The residue that gives this site its character is a phenylalanine on a helix of the target, an aromatic ring that a binder can cover with side chains of its own. Around it lie a second hydrophobic patch, a cluster of acids, and a few basic residues. The target is a TIR domain-containing protein from the zebra mussel, *Dreissena polymorpha*; TIR domains are best known as signalling modules in innate immunity.

Target sequence: MRKNENNRVNALRRLRAGDGDSEFAVFFAFSCRDDAFVSEHVVGPLRDHLKRAVGTDRDLLCVGDENFCFGRSIHDEVISCLRRSRLVVVLLSNEFLNSGFCKLEIDLALQLGKPVILMIKDQVTEELMSPSIAMLYRTNTRILWTRHGGDYILKSTWDNVVKSIIDTVSNKECVKRTNYATFQ

The binder is a minibinder of 64 residues that meets the target with two helices.

Starting binder sequence: MTKKEKFLKEFKFRVDVFIYRVKLQIIYAELEGKELSDEELLDMIEAEGEYFIRKLKKFLKKLQ

Modelled complex:
């Protein structure tokens, strides 16, 4: 059995079960100034395609404070939601790069070892990027949008976006499985 | 719990989020050696305020 296919099977199983760090597939990070775009163009399709790709009725998309529990500090809820998510998708914009809250979320995601995938709808100023964001920008596959007559159009398909997410989750499926020798 | 009680709980939560996000933007500006002008502070407060209102509106729709 190939290690990548075994990792994929394990990743999907954990996402369907929703335990530990796999309650969510995606923590979606964005600037409040981009909230209208995210609400209108991203949340619905991404949520629906994640459910189909994983084979579950569970909501696999964490959209920030909409998923916070009452009665806890907001800071602890940010950390908790990141820990319960397999990776982070960032809507990277100049607004994001100028937000201290967004900078905290990225710093925490990187400290927790979460993979980061970048989504980009408008040009971003590379000079605003931290070294870590600049590295991600130059080396990672990016989810791109384009404009046609004032409308935003995803340059790929949502199936391809979600495939990239699942592939990334699967490639990081290593800490929980010390018994891959038993699959030989 | 009544509709009013649910709204007041969500409202308090949203105020806490607003304060936390504003605090972090000020803290990160200080860490980067930047001083926010009054105009920059107002612009940030307006953006966070619009976000706050949008989330309360979404919540009120769910209470239906």
């Amino acid at each position: 059995m190939r290690k990548n296919e075994n990792n994929r099977v394990n990743a999907l199983r954990r996402l369907r079960a929703g335990d530990g760090d796999s309650e969510f597939a995606v923590f979606f990070a964005f600037s409040c100034r981009d909230d209208a775009f995210v609400s209108e163009h991203v949340v619905g399709p991404l949520r629906d395609h994640l459910k189909r790709a994983v084979g579950t009725d569970r909501d696999l998309l964490c959209v920030g404070d909409e998923n916070f529990c009452f009665g806890r500090s907001i800071h602890d809820e940010v950390i908790s939601c990141l820990r319960r998510s397999r990776l982070v998708v960032v809507l990277l914009s100049n607004e994001f790069l100028n937000s201290g809250f967004c900078k905290l979320e990225i710093d925490l995601a990187l400290q927790l070892g979460k993979p980061v995938i970048l989504m980009i709808k408008d040009q971003v100023t590379e000079e605003l990027m931290s070294p870590s964001i600049a590295m991600l920008y130059r080396t990672n596959t990016r989810i791109l949008w384009t404009r046609h007559g004032g409308d935003y159009i995803l340059k790929s398909t949502w199936d391809n976006v979600v495939k990239s997410i699942i592939d990334t989750v699967s490639n990081k499926e290593c800490v929980k499985r010390t018994n891959y020798a038993t699959f030989q | 719990m009544t509709k009013k009680e649910k709204f007041l709980k969500e409202f308090k939560f949203r105020v806490d989020v607003f304060i936390y996000r504003v605090k972090l933007q000020i803290i990160y500006a200080e860490l980067e050696g930047k001083e926010l002008s009054d105009e920059e502070l107002l612009d940030m407060i307006e953006a966070e305020g619009e976000y706050f209102i949008r989330k309360l509106k979404k919540f009120l729709k769910k209470l239906q």

The phenylalanine is F101. In the starting design, binder residues Y20, R21 and L24 on helix 1 all packed against it, with L24 and Y28 also touching the target's L104. Further along the same helix, K9, F13 and V17 covered the patch formed by the target's F68, F70 and I74, while E32 paired with the target's K103. Helix 2 handled the charged side: D43 faced the target's R33, and Y51, R54, K55 and K58 dealt with the acids D35, D65 and E66.

All structures here are modelled, and every effect on binding is a computational call, drawn from how a structure prediction model judged the interface, not a measurement.

Trial 1 combined two helix 1 mutations, K9R + E32K. Given this pair, the binder was predicted to bind the target worse, so the starting design remained the best design so far. At position 9 little changed: lysine and arginine both rested on the target's F70. At position 32 the glutamate had formed a salt bridge with the target's K103, and the lysine made no lasting contact. The likely reason is charge, since K32 set a positive group near another positive group. Y28 also lost its hydrogen bond to the target's D107.

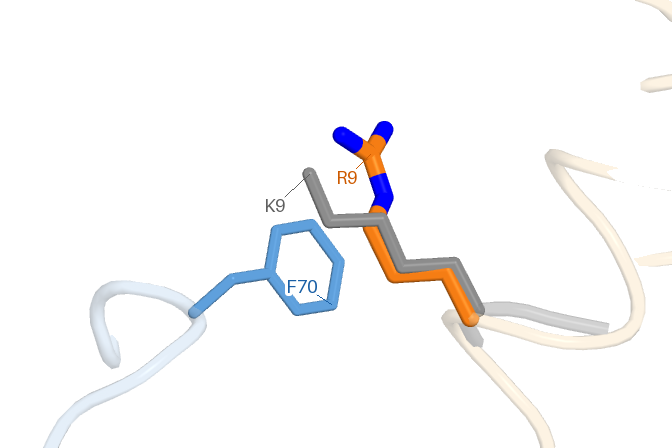
Close-up of K9R in trial 1, with the old side chain in gray, the new one in orange and the target's F70 in blue. Dashes in these pictures mark polar contacts in a single prediction; some don't hold up in repeat predictions, and the text doesn't count them.

Trial 2 kept K9R but paired it with a different helix 1 mutation: variant K9R + D16K -> predicted affinity gain. This became the best design so far. R9 again lay on the target's F70. D16 had made only marginal contact with the target's I74, whereas K16 packed against it. A lysine has a longer hydrocarbon stretch than an aspartate, which may be why it covered I74 better. The two mutations were not separated, so neither can claim the gain alone.

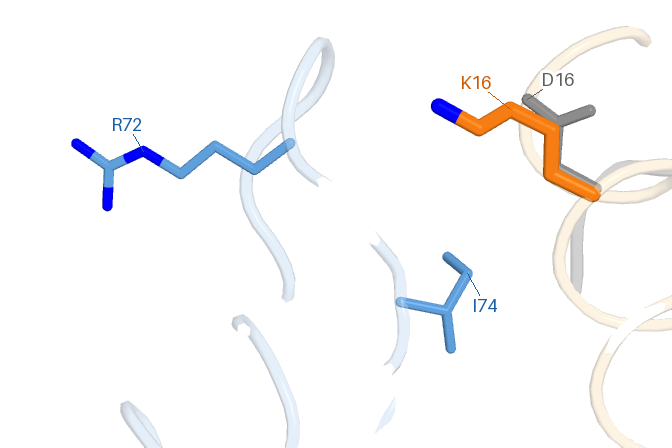
Close-up of D16K, with the target's R72 and I74.

Trial 3 tested the new lysine by cutting it short. Introduced into this binder, K16A was a predicted setback for binding, and the best design so far kept K16. The alanine still touched the target's I74, but it is much smaller and probably covered less of it. Nearby, the side chain of Q25 lost its hydrogen bond to the backbone of the target's N98. As a single mutation, this trial does speak for lysine over alanine at position 16.

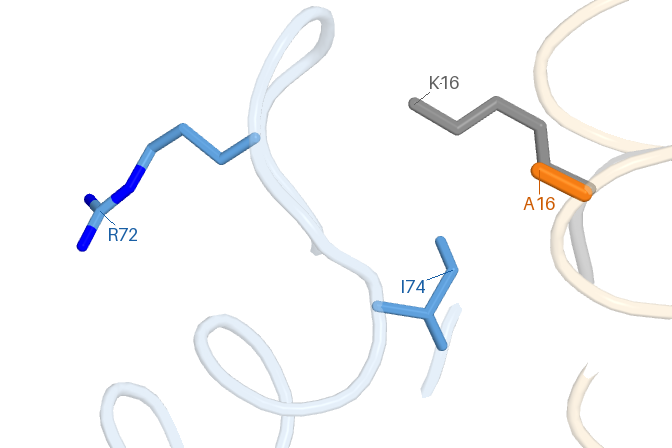
Close-up of K16A, with the target's R72 and I74.

Trial 4 placed a phenylalanine on each helix, Y20F + K55F. With these in place, the binder was predicted to bind the target far worse, and the best design so far was unchanged. Y20 had packed on the target's I74, H75, F101 and L104 and hydrogen-bonded to H75; K55 had formed salt bridges with D35 and E66. The model could not place the variant reliably, so its new contacts cannot be read. Phenylalanine can neither hydrogen-bond through its side chain nor carry a charge, so each mutation probably gave up a polar contact. Their shares remain unknown.

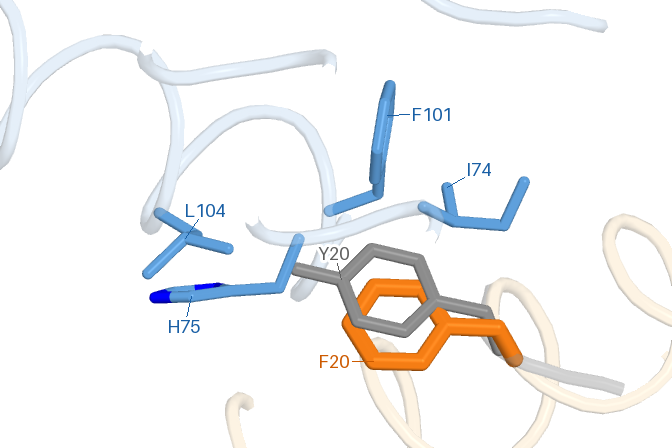
Close-up of Y20F, the variant laid onto the earlier design's pose, with the target's I74, H75, F101 and L104.

Trial 5 reversed the charge at two positions: variant R21E + K55E -> large predicted affinity loss. The best design so far stood. R21, on helix 1, had packed on the target's F101, and K55, on helix 2, had bridged D35 and E66. Again the variant had no dependable placement. A glutamate at 55 would face two acids of the target, and repulsion there is a plausible cause, though the pair does not show how much each mutation cost.

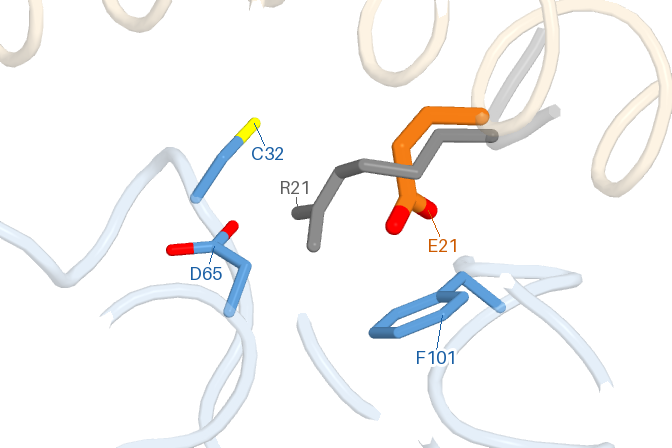
Close-up of R21E, the variant laid onto the earlier design's pose, with the target's C32, D65 and F101.

Trial 6 made two small changes on helix 2, D43N + E48D. Introduced into this binder, they were predicted to be a severe setback for binding, and neither was carried forward. D43 had formed a salt bridge with the target's R33. N43 kept only a hydrogen bond from its own backbone to R33. E48 had packed on the target's C32, and the shorter D48 scarcely reached it. Asparagine has nearly the shape of aspartate but no charge, so the lost ion pair may account for part of the result.

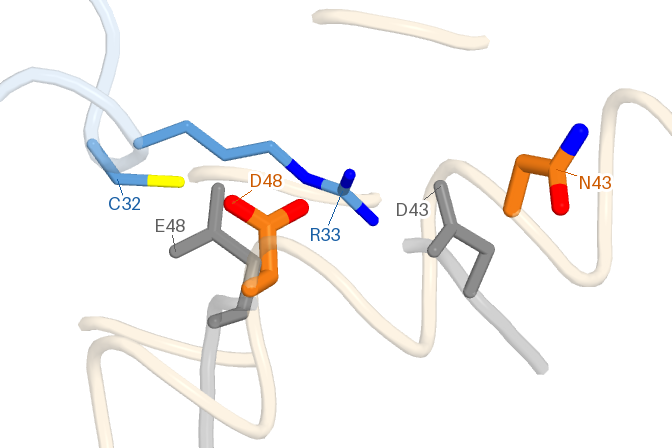
Close-up of D43N + E48D, with the target's C32 and R33.

Trial 7 returned to position 43 with a longer acid and also altered a tyrosine on helix 2: D43E + Y51N. Given both, the binder was predicted to bind the target far worse, and the best design so far stayed in place. Y51 had packed on the target's C32, D35 and D65 and hydrogen-bonded to D65. The variant's pose was too uncertain to show what replaced those contacts. Asparagine is much smaller than tyrosine and has no ring, so lost packing is a reasonable guess. Whether D43E did harm by itself cannot be told.

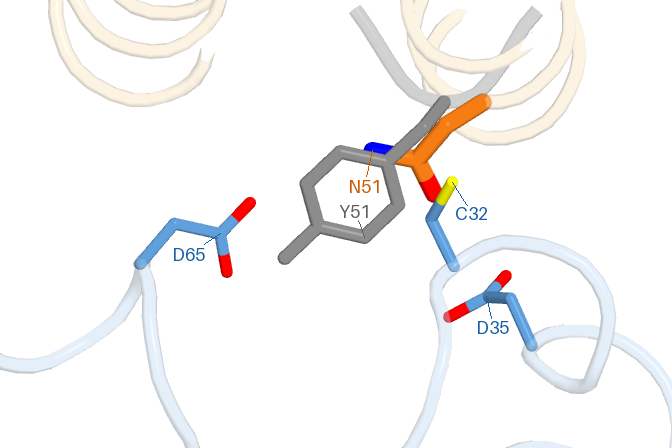
Close-up of Y51N, with the target's C32, D35 and D65.

Trial 8 went back to the two positions changed in trial 2: variant R9P + K16E -> predicted affinity loss. R9 and K16 were retained. P9 still packed on the target's F70, but E16 made only slight contact with I74, where K16 had lain against it. Glutamate's shorter side chain may cover that hydrophobic residue less well. The proline could also have contributed, and the pair does not separate them.

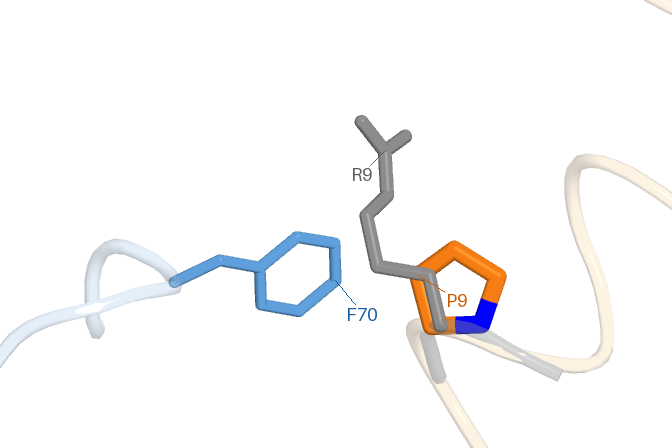
Close-up of R9P, with the target's F70.

Trial 9 joined R9H on helix 1 to K55Q on helix 2. Introduced into this binder, the pair was a predicted setback for binding, and the best design so far was kept. H9 continued to pack on the target's F70. Q55, however, hardly met D35 and E66, both of which K55 had bridged. Glutamine is neutral, so it could not replace those salt bridges. F13 also lost its contact with D65, while R14 gained a side-chain hydrogen bond to the backbone of D65 and L24 reached G100. These gains evidently did not make up the predicted difference.

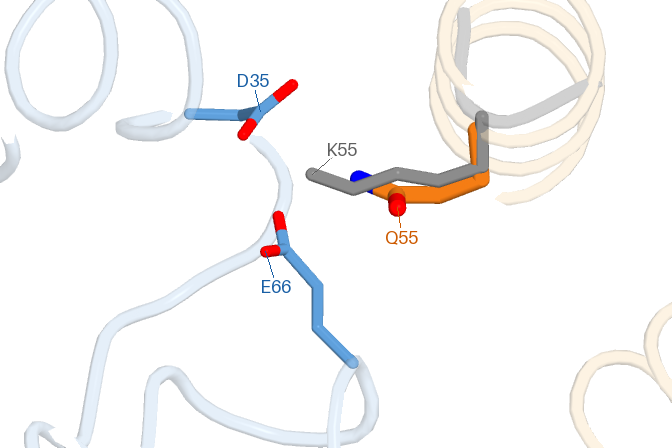
Close-up of K55Q, with the target's D35 and E66.

Trial 10 removed another tyrosine hydroxyl, again alongside a change at 55: Y28F + K55F. With this pair, the binder was predicted to bind the target far worse, and the best design so far did not move. Y28 had packed on the target's G100, K103 and L104 and hydrogen-bonded to D107, while K55 held its two acids. No trustworthy pose emerged for the variant. The loss of K55's positive charge beside D35 and E66 is one likely contributor. Because Y28F never appeared alone, the value of its hydroxyl stays open.

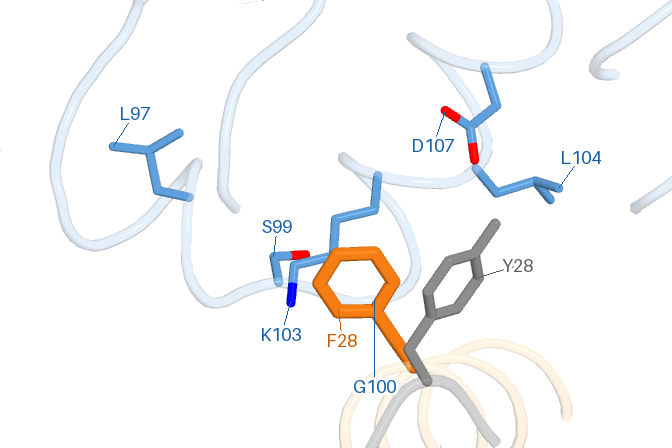
Close-up of Y28F, the variant laid onto the earlier design's pose, with the target's L97, S99, G100, K103, L104 and D107.

Trial 11 took one mutation from trial 1 and tested it by itself: variant E32K -> large predicted affinity loss. E32 was retained. Its salt bridge with the target's K103 vanished, and K32 found no stable partner. Like charges again offer the simplest explanation, this time without a second mutation to confuse matters. Elsewhere, Q25 lost side-chain hydrogen bonds to the backbones of N98 and G100, and Y20 no longer packed on L104.

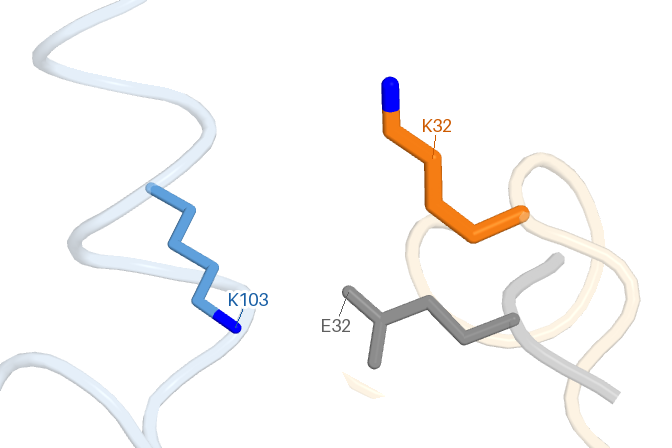
Close-up of E32K, with the target's K103.

Trial 12 isolated position 43 with D43H. Introduced into this binder, it was predicted to be a severe setback for binding, so the aspartate remained. H43 did not lose touch with the target's R33; it packed on it and hydrogen-bonded to it. What it lacked was aspartate's negative charge, and the missing salt bridge is the likeliest cause. Y20 also gave up its contact with L104, and Q25 its hydrogen bond to the backbone of N98.

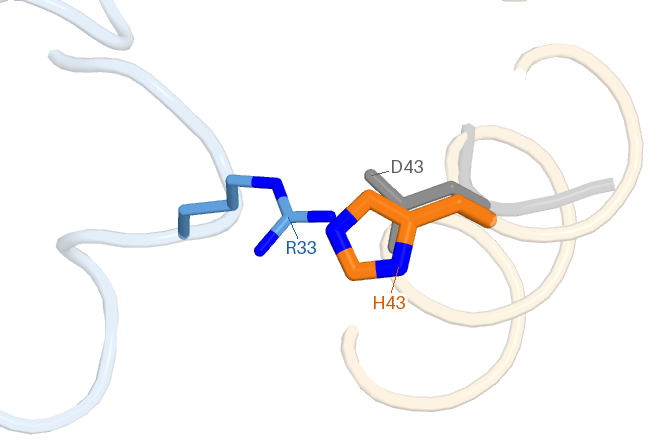
Close-up of D43H, with the target's R33.

Trial 13 did the same for position 21, with R21I. Given this single mutation, the binder was predicted to bind the target far worse, and R21 stayed in the best design so far. R21 had packed on the target's F101. Isoleucine is hydrophobic and might have been expected to suit a phenylalanine, yet the model found no reliable placement for the variant. Isoleucine and the earlier glutamate both lack arginine's positive charge, which may matter here, but the listed contacts do not prove it.

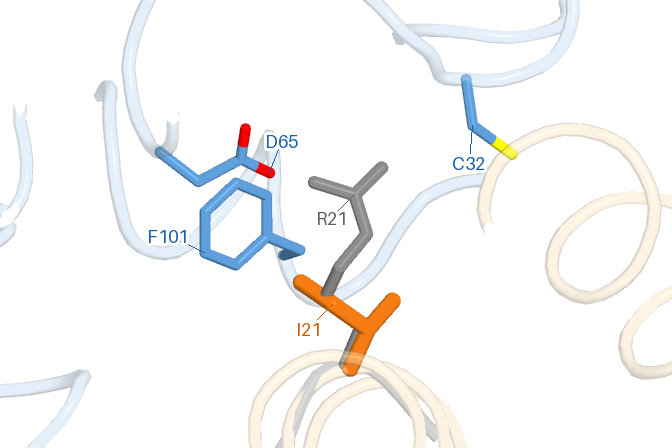
Close-up of R21I, the variant laid onto the earlier design's pose, with the target's C32, D65 and F101.

Trial 14 changed a hydrophobic residue in the middle of helix 1: variant L24Y -> predicted affinity gain. It became the best design so far. L24 had packed on the target's F101 and L104; Y24 kept L104 but not F101. Around it, Y28 now packed on D107 and E32 on K103, while Q25 lost its hydrogen bond to the backbone of N98. With contacts both won and lost, the gain has no clear explanation.

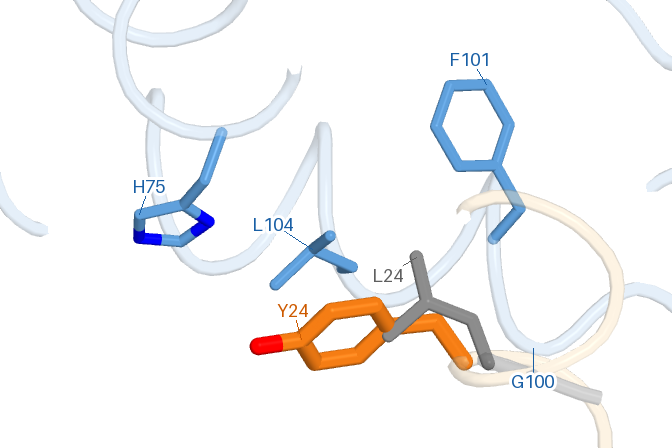
Close-up of L24Y, with the target's H75, G100, F101 and L104.

Trial 15 changed position 24 again, along with its neighbour: Y24I + Q25N. Introduced into this binder, the pair was a predicted improvement for binding, and it was carried forward as the best design so far. I24 packed on both F101 and L104, restoring the contact that Y24 had lacked. Q25 had only grazed the target's N98 to F101 stretch, whereas the side chain of N25 hydrogen-bonded to the backbones of G100 and F101. Those polar contacts may have helped, but the two mutations came together and the credit must be shared. Y28 lost its packing on D107.

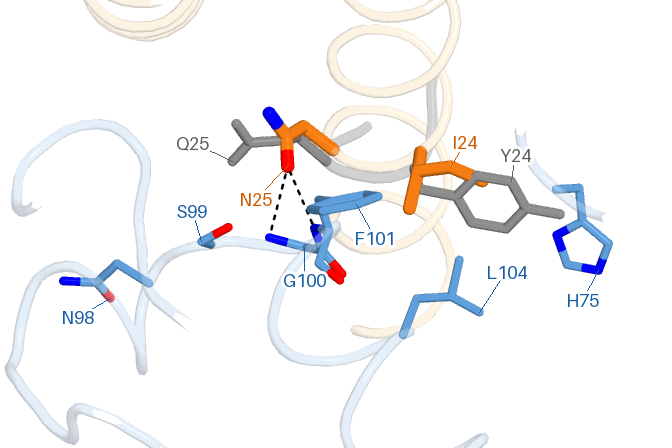
Close-up of Y24I + Q25N, with the target's H75, N98, S99, G100, F101 and L104.

Trial 16 put a larger aromatic at position 20, Y20W. With it, the binder was predicted to bind the target far worse, and Y20 was kept. W20 still packed on the target's I74, H75, F101 and L104, and even added V78. It lost the hydrogen bond to H75, however, and K16 no longer packed on I74. Since the hydrophobic contacts survived, the missing hydrogen bond is a reasonable suspect, in keeping with the poor showing of the pair that contained Y20F.

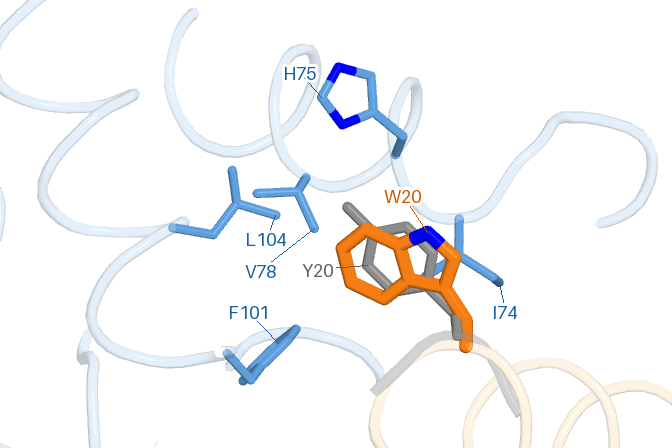
Close-up of Y20W, with the target's I74, H75, V78, F101 and L104.

Trial 17 combined F13H on helix 1 with K55Q on helix 2: variant F13H + K55Q -> predicted affinity parity. The best design so far was not replaced. F13 had packed on the target's D65, F68, F70 and I74; H13 kept only F68 and F70. Q55 lost the salt bridges to D35 and E66, though it packed on and hydrogen-bonded to E66. Meanwhile R21 formed a salt bridge with D65, and K58 a hydrogen bond with S39. These new polar contacts may have offset the losses.

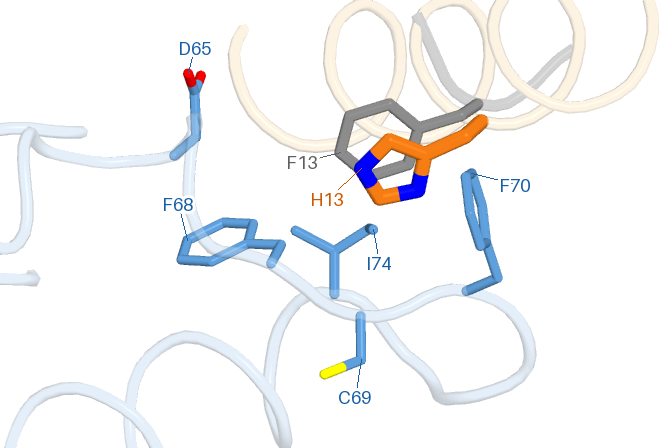
Close-up of F13H, with the target's D65, F68, C69, F70 and I74.

The overall best was therefore the design from trial 15, which carries K9R, D16K, L24I and Q25N relative to the start. It was predicted to bind far better than the starting design, with a confidently modelled interface.

Final binder sequence: MTKKEKFLREFKFRVKVFIYRVKINIIYAELEGKELSDEELLDMIEAEGEYFIRKLKKFLKKLQ

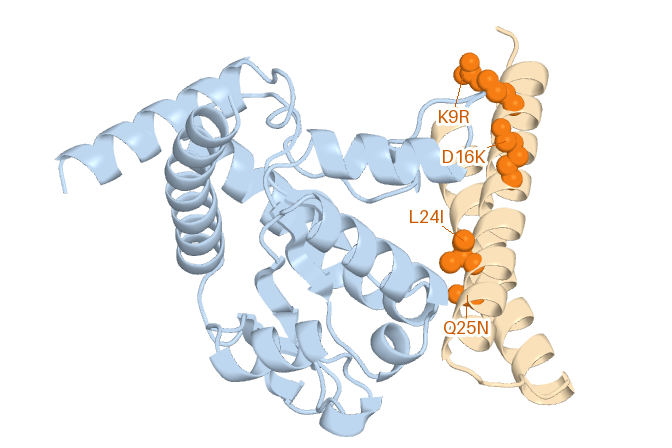
The whole final complex, with the target in pale blue, the binder in pale orange, and the side chains that differ from the start as orange spheres.

What the predictions favor for this target is a hydrophobic core with well-matched charges around it. At the centre, the target's F101 and L104 want cover from helix 1. Position 24 accepted leucine, tyrosine and isoleucine, with isoleucine in the best design, though it was tested only together with N25. An asparagine at 25 can reach the backbones of G100 and F101. Position 20 favors tyrosine, which joins broad packing to a hydrogen bond with H75; tryptophan alone fared far worse. Position 21 favors arginine, and isoleucine there is best avoided.

Near the target's I74, lysine at 16 was favored over alanine, while glutamate looked poor only in company with R9P. Position 9 touched F70 as lysine, arginine, proline or histidine, but none of these swaps was tested alone. F13 fills the same patch, and histidine there was tolerated alongside K55Q.

The charges deserve the most care. The predictions favor an acid at 32 facing K103, and a lysine there should be avoided. They favor aspartate at 43 facing R33: histidine alone was far worse, and asparagine and glutamate failed only in pairs. At 55, a positive charge suits D35 and E66; phenylalanine and glutamate appeared only in pairs that fared far worse, while glutamine gave one worse result and one even result. Y28 and Y51 make both packing and hydrogen-bonding contacts and are sensible to keep, although neither was tested alone. R14, V17, R54 and K58 also contact the target in the final model, but no trial changed them, so their importance is still an assumption.